# Mutating a minibinder against the Tol-pal system-associated acyl-CoA thioesterase

The starting design was a 64-residue minibinder that lay with its first strand paired along a strand of its target, the bacterial Tol-pal system-associated acyl-CoA thioesterase.

Target sequence: MSLDPFEWPLRIYFEDTDAAGIVYHARYLHYMERARTEWLRAKGMDVQELARDKRIVFTVRSVCVDYLRPARLSDTVYASVVVRRVGGASIDLSQVIRRDHETLCDGTVRLACVDVDSMRPRGIPKVLASAIRHDTKK

Starting binder sequence: MSKVDMIVMYYTSRGYKLTRYMESLEDPEDPWTLLRFQKGKKVVIILFDLNKDRIEGIIEYEIN

The two are predicted to dock like this:
């Protein structure tokens, strides 16, 4: 069993940066979102299929990001996903964006499992909850 | 471009760094964003009301 977190590699392109070559703060949120999308896909939980077949979507209820050091043009960075807690209808995640061994920013994200028809909180299907808990670190 | 994005641009163009971003949509009657900027010892915290689309409060102080 792997103890390493799920990570998704990203390259910093010119379009991600300001005139000084520093990554826009909003791009870090997008990198984290992409990592979450790919994390779910790796578990067989494609977003379109979840909405179509299970009638659920995961939405962000809250996010907190600390920006520690900037990413720059030409950096390769890695966005992680670590499950901290799986509730009945919620998931708490930790996400880090790193360059080499240096943490660039550090975030916490709360997702809610929501019924696509009513837009109300709904229980996470058992098979999905089991798959997500398998990756929970202690 | 959102007003939150314009606030970020305003402070970063003046040499501040955005050090913390928070957003809560948990209460639909009170969704908010919080921005923490720092330039040297100067700290600015902006609380933004997402429903009213405006700044709710500003706190400025120096550390150390």

Backbone hydrogen bonds joined binder T19, Y21, E23 and L25 to target Y67, V65, V63 and R61, respectively. Around this ladder, binder L18 rested against target H25 and Y67, binder Y21 against target L29, V63 and Y67, and binder R20 and M22 against target C64. V8, on the binder's first helix, also met target H25. Salt bridges linked binder R20 to target D66 and binder E26 to target R110, with E26 also leaning on target R61.

All structures and effects on binding described here were computed, and none was measured in a laboratory. Each step made one mutation in the reference, meaning the best design up to that point, and was judged against it.

1. When L25F was introduced, predicted binding held about steady. This binder loop residue bonded to target R61 through its backbone, and phenylalanine kept that hydrogen bond just as leucine had. The larger hydrophobic side chain added no new contact, and the starting design remained the reference.

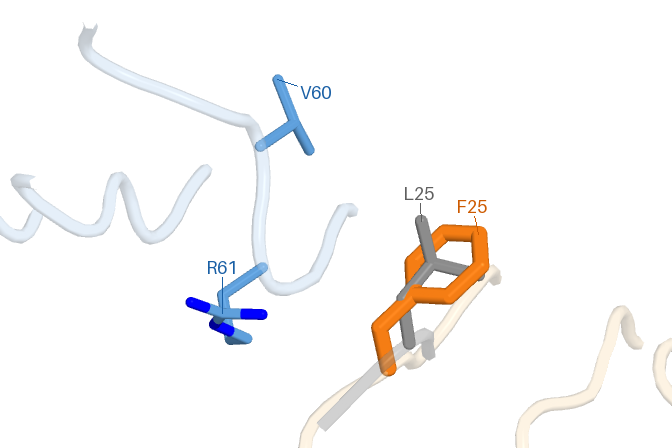
L25F near target V60 and R61, with the old side chain in gray, the new one in orange and target residues in blue. In every panel, a dashed line is a polar contact in that particular model; only those that persist from model to model count as bonds in the text.

2. L25E, compared with the reference, was predicted to reduce affinity sharply. The variant could not be placed reliably on the target, so the fate of the backbone bond to target R61 was unknown. Since leucine and phenylalanine both served, the site probably preferred a hydrophobic side chain to a charged one, despite the target arginines nearby. Leucine stayed.

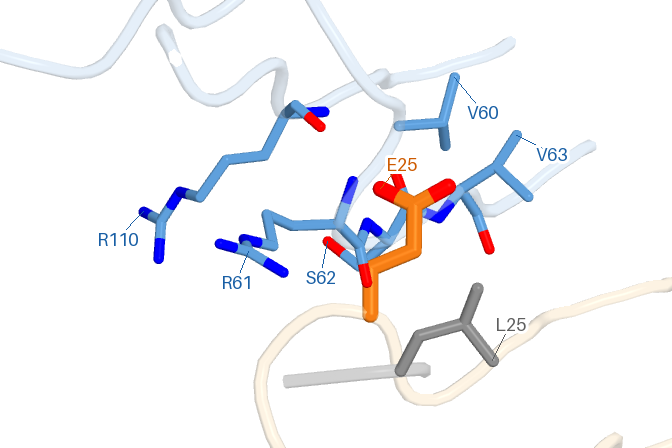
L25E, laid onto the reference pose, with target V60, R61, S62, V63 and R110.

3. Given L18F, the binder was expected to bind the target far worse. Leucine, on the pairing strand, had fitted against target H25 and Y67, whereas the variant had no dependable docked position. A rigid, wider ring may have been hard to accommodate beside those two target rings. The mutation was dropped.

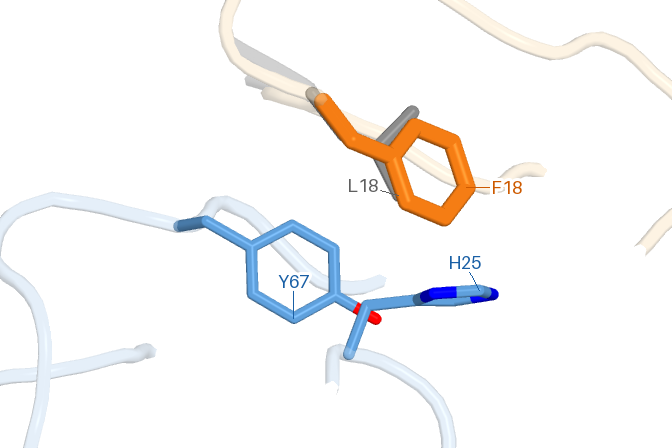
L18F, superimposed on the reference pose, with target H25 and Y67.

4. Once Y61K was in place, the binder was modelled as binding much more tightly. Position 61 lay on the binder's fourth strand, and neither tyrosine nor lysine made a lasting contact with the target. Its contacts therefore did not explain the gain, although an indirect effect on the binder's fold or surface charge was possible. The Y61K variant became the reference.

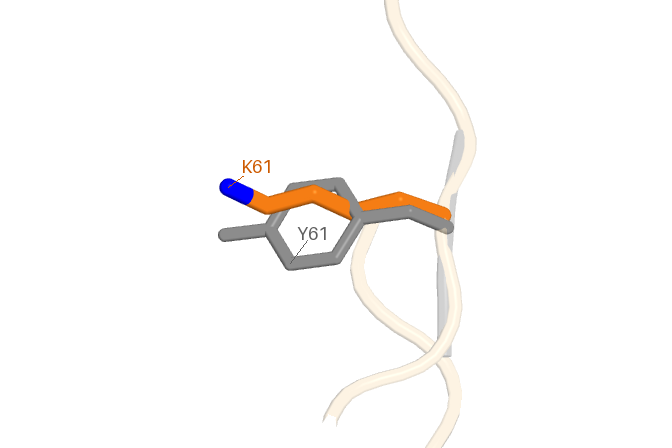
Y61K, with no target residue close enough to be drawn.

5. The predicted result of D5K was much poorer binding. Aspartate, on the binder's first helix, had only grazed target H25, and lysine found no regular partner. The binder also shifted on the target, and a contact that the reference made between binder Y21 and target H25 disappeared. Reversing the charge may have disturbed how the binder was seated, so that even a peripheral residue mattered. D5 was retained.

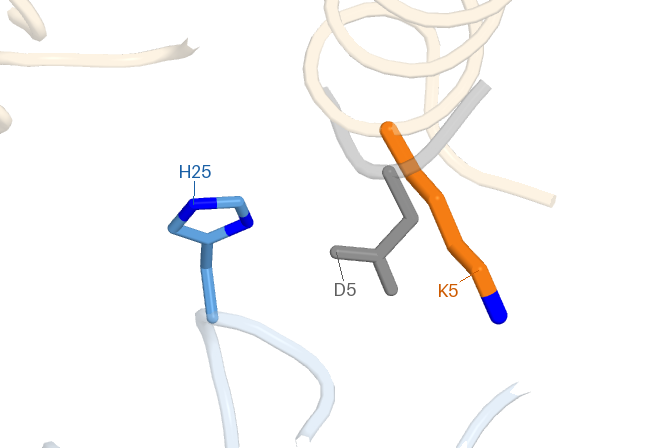
D5K beside target H25.

6. R20S was evaluated, and the computed verdict was strongly detrimental. Arginine, on the pairing strand, had lain across target C64 and formed a salt bridge with target D66. Serine has neither that reach nor that charge, which plausibly explained why no trustworthy arrangement of the complex emerged. The reference kept R20.

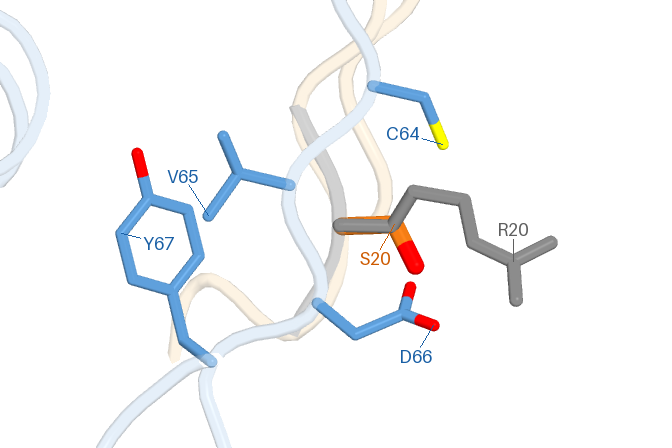
R20S, laid onto the reference pose, with target C64, V65, D66 and Y67.

7. Introducing E26D gave looser predicted binding. This binder loop residue still touched target R61, but its salt bridge with target R110 was gone. Aspartate carries the same charge as glutamate on a side chain one methylene shorter, so the result suggested that the acid needed its full length to reach its partner. Glutamate stayed.

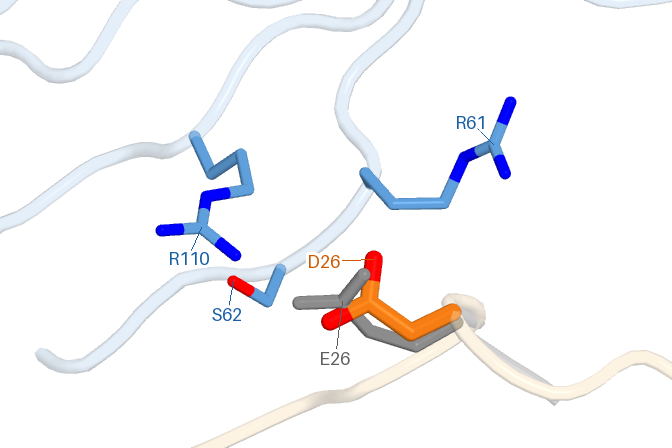
E26D with target R61, S62 and R110.

8. E26P, set against the reference, was predicted to reduce affinity greatly. Glutamate had engaged target R61 and R110, but the proline variant's position on the target was uncertain. Proline removes the charge altogether and also restricts the backbone, so it may have distorted the loop in addition to forfeiting the salt bridge. It was not carried forward.

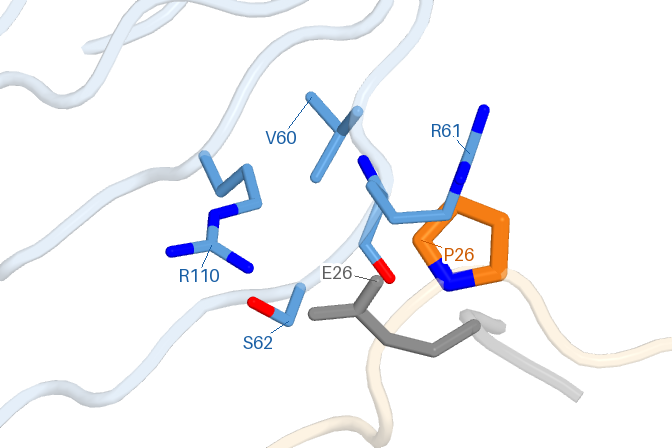
E26P, superimposed on the reference pose, with target V60, R61, S62 and R110.

9. Given V8H, the binder was expected to bind about as well as before. Valine, on the first helix, had rested against target H25, and histidine kept that contact while adding a hydrogen bond to the same residue. A polar group must give up bonds to water to make one at an interface, which may have cancelled the benefit. The reference kept V8.

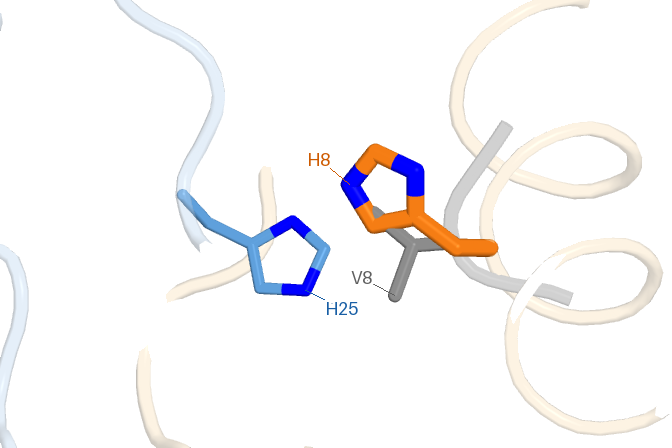
V8H beside target H25.

10. Once E23M was in place, the binder was modelled as binding more tightly. The strand's backbone hydrogen bond to target V63 persisted, and methionine now also settled against that valine. A flexible, nonpolar side chain probably suited this neighbor better than an acid did. Binder Y21 lost its contact with target H25, which suggested that the same loss alone had not caused the decline in step 5. E23M joined Y61K in the reference.

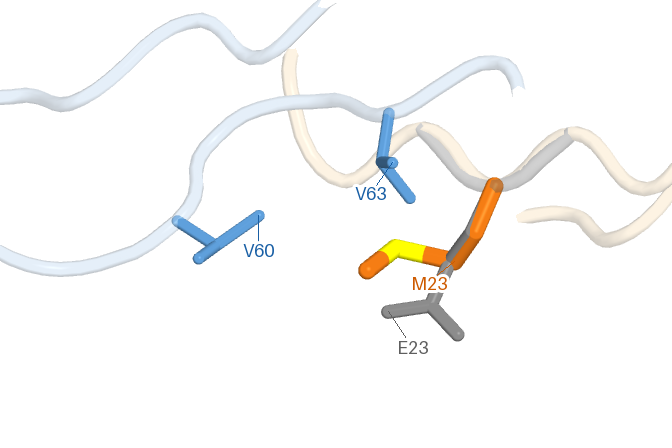
E23M with target V60 and V63.

11. The predicted result of M9E was essentially unaffected binding. Position 9 lay on the binder's first helix, where neither methionine nor glutamate engaged the target consistently. With no partner to gain or lose, the site apparently tolerated a new charge. The reference was unchanged.

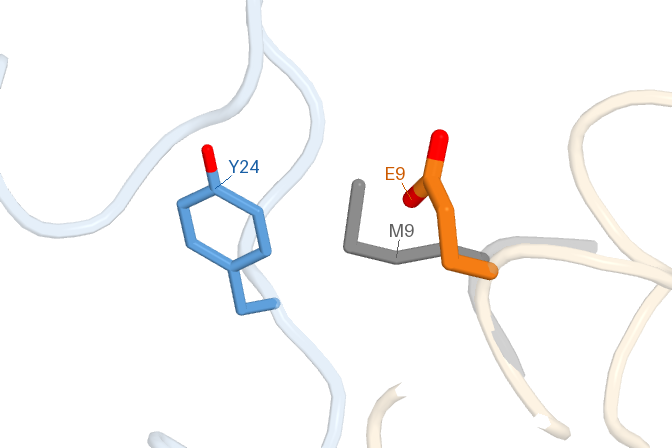
M9E near target Y24.

12. M9F was evaluated, and the computed verdict was inconsequential. Like methionine, the aromatic ring formed no persistent contact with the target. An acid and a large hydrophobic residue had now given similar results, suggesting that this helix position had little influence on the interface. Methionine stayed.

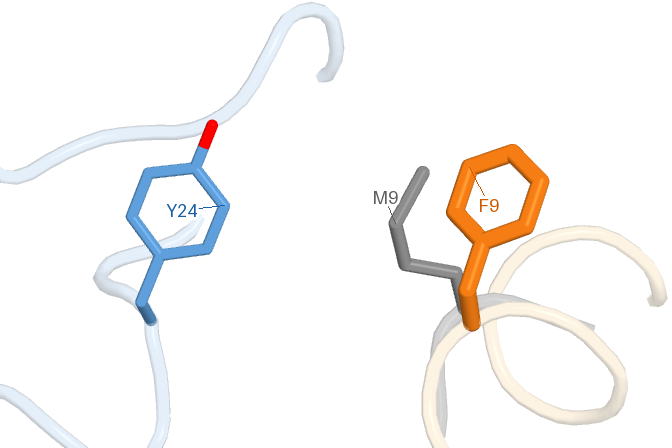
M9F near target Y24.

13. When R20S was introduced again, now in a reference carrying E23M, predicted binding was looser. Serine made a hydrogen bond to target D66 in place of the salt bridge, but the contact with target C64 vanished, as did that between binder E26 and target R61. The neutral bond seemed only a partial substitute for arginine. The penalty was milder than in step 6, perhaps because binder M23 helped hold the strand in place, but R20 was again retained.

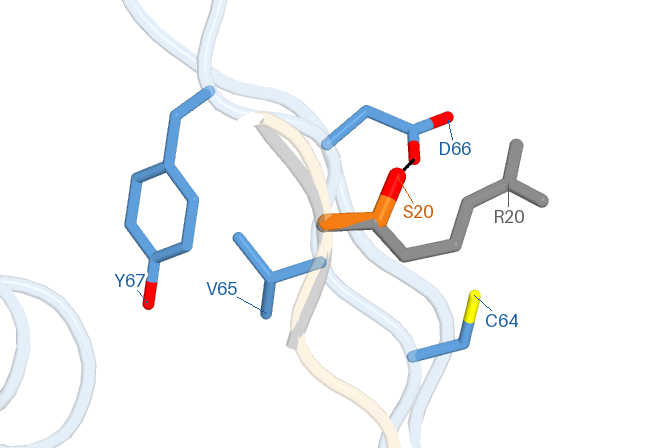
R20S with target C64, V65, D66 and Y67.

14. R20G, compared with the reference, was predicted to reduce affinity severely. Glycine gave up both of arginine's interactions, with target C64 and D66, and merely brushed target V65 and Y67. It could not offer even serine's side-chain hydrogen bond, and its flexibility generally disfavors strands. Either feature could have explained why it fared worse than serine in the same background. It was discarded.

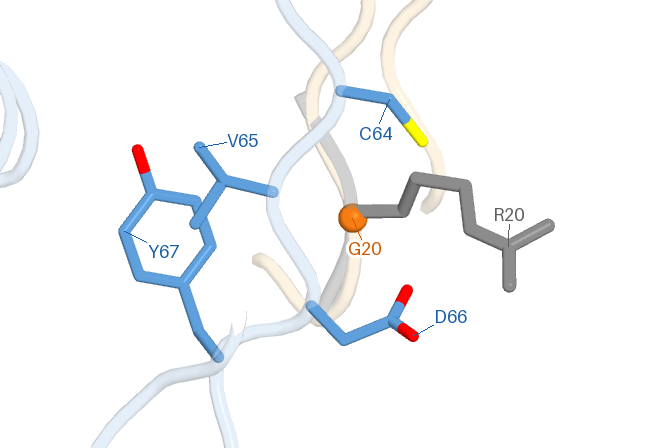
R20G with target C64, V65, D66 and Y67.

15. Given K17W, the binder was expected to bind the target better. Lysine, early in the pairing strand, had made no sustained contact. Tryptophan formed a hydrogen bond to the backbone of target Y67 and lay against target Y67, R69 and P70. Its broad indole ring, which also carries a hydrogen bond donor, appeared well suited to extending the interface onto the loop beyond the target's strand. K17W was carried forward with E23M and Y61K.

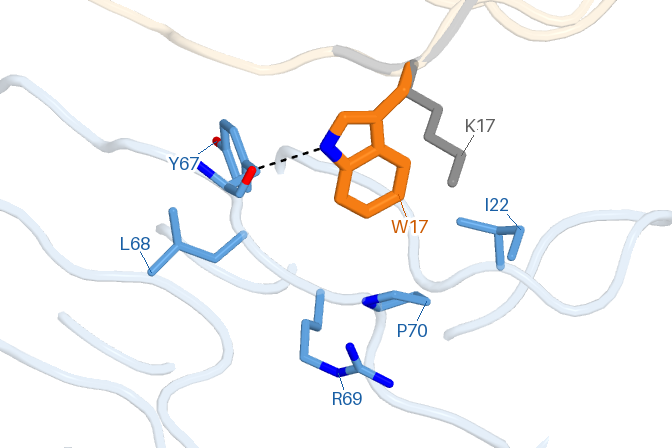
K17W with target I22, Y67, L68, R69 and P70.

16. Once L18M was in place, the binder was modelled as binding much as before. Methionine preserved leucine's contacts with target H25 and Y67, and a backbone hydrogen bond to target H25 appeared. Meanwhile, binder V8 lost touch with that histidine. The flexible side chain seemed to fit the site, with the gain and loss perhaps offsetting each other. L18 remained in the reference.

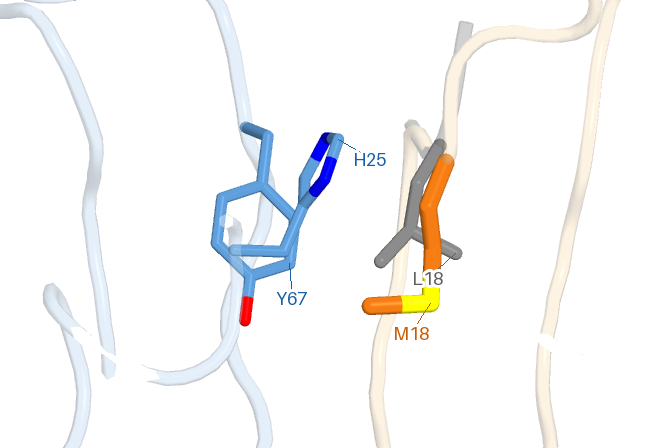
L18M with target H25 and Y67.

17. The predicted result of L18W was poorer binding. Like methionine, tryptophan contacted target H25 and Y67, gained the backbone hydrogen bond and cost binder V8 its contact. In addition, however, binder W17 no longer reached target R69. Taken with L18F in an earlier background, this suggested that aromatic bulk crowded position 18, here at a neighbor's expense. Leucine was kept.

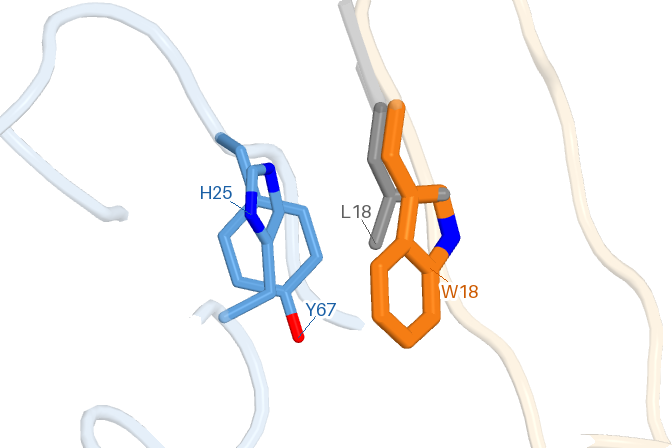
L18W with target H25 and Y67.

18. M23D was evaluated, and the computed verdict was detrimental. Aspartate kept both the backbone bond and the close contact with target V63, and binder Y21 even regained target H25, so lost contacts did not account for the decline. Both acids seen at position 23 fared worse than methionine, which pointed to a cost of holding negative charge beside a nonpolar surface. M23 stayed.

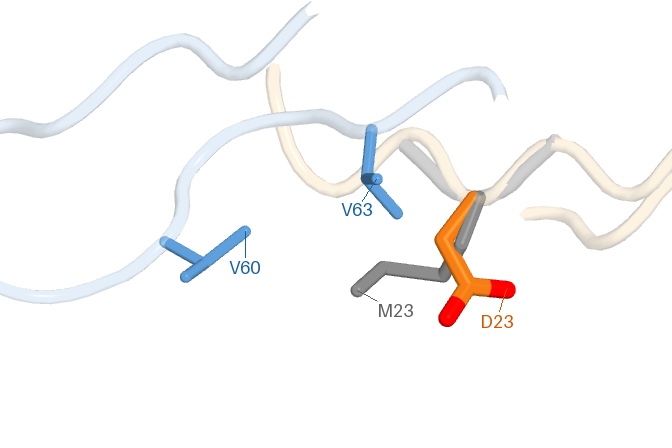
M23D with target V60 and V63.

The best design overall carried K17W, E23M and Y61K. It was predicted to bind far better than the starting design, and its interface was modelled with confidence.

Final binder sequence: MSKVDMIVMYYTSRGYWLTRYMMSLEDPEDPWTLLRFQKGKKVVIILFDLNKDRIEGIIEKEIN

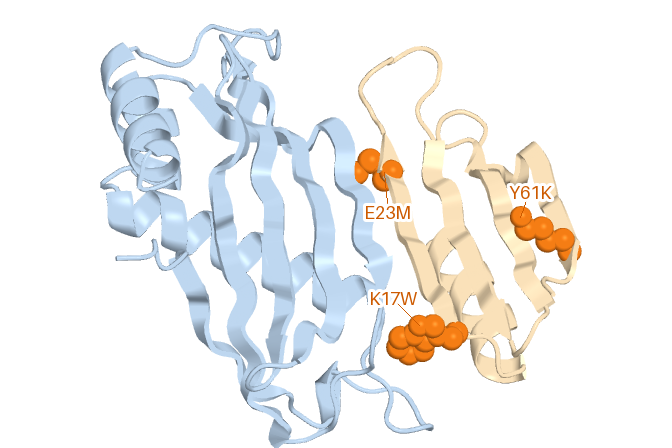
The whole final complex, with the target in pale blue, the binder in pale orange and the side chains changed by K17W, E23M and Y61K as orange spheres.

Against this target, the predictions favored a binder whose backbone at positions 19, 21, 23 and 25 paired with the target strand running from R61 to Y67. Hydrophobic binder side chains supported that pairing: tryptophan at 17 against target Y67, R69 and P70, leucine or methionine at 18 against target H25 and Y67, methionine at 23 against target V63, and leucine or phenylalanine at 25. Binder Y21 and M22 also lined the interface, though no alternatives were tried.

The predictions further favored two long, charged binder residues, arginine at 20 for target D66 and glutamate at 26 for target R110. Binder position 8 accepted valine or histidine, and position 9 was permissive. Lysine was strongly preferred to tyrosine at binder position 61, for reasons the contacts did not reveal. The binder changes to avoid were aromatic rings at 18, acids at 23 or 25, serine or glycine at 20, aspartate or proline at 26, and lysine at 5.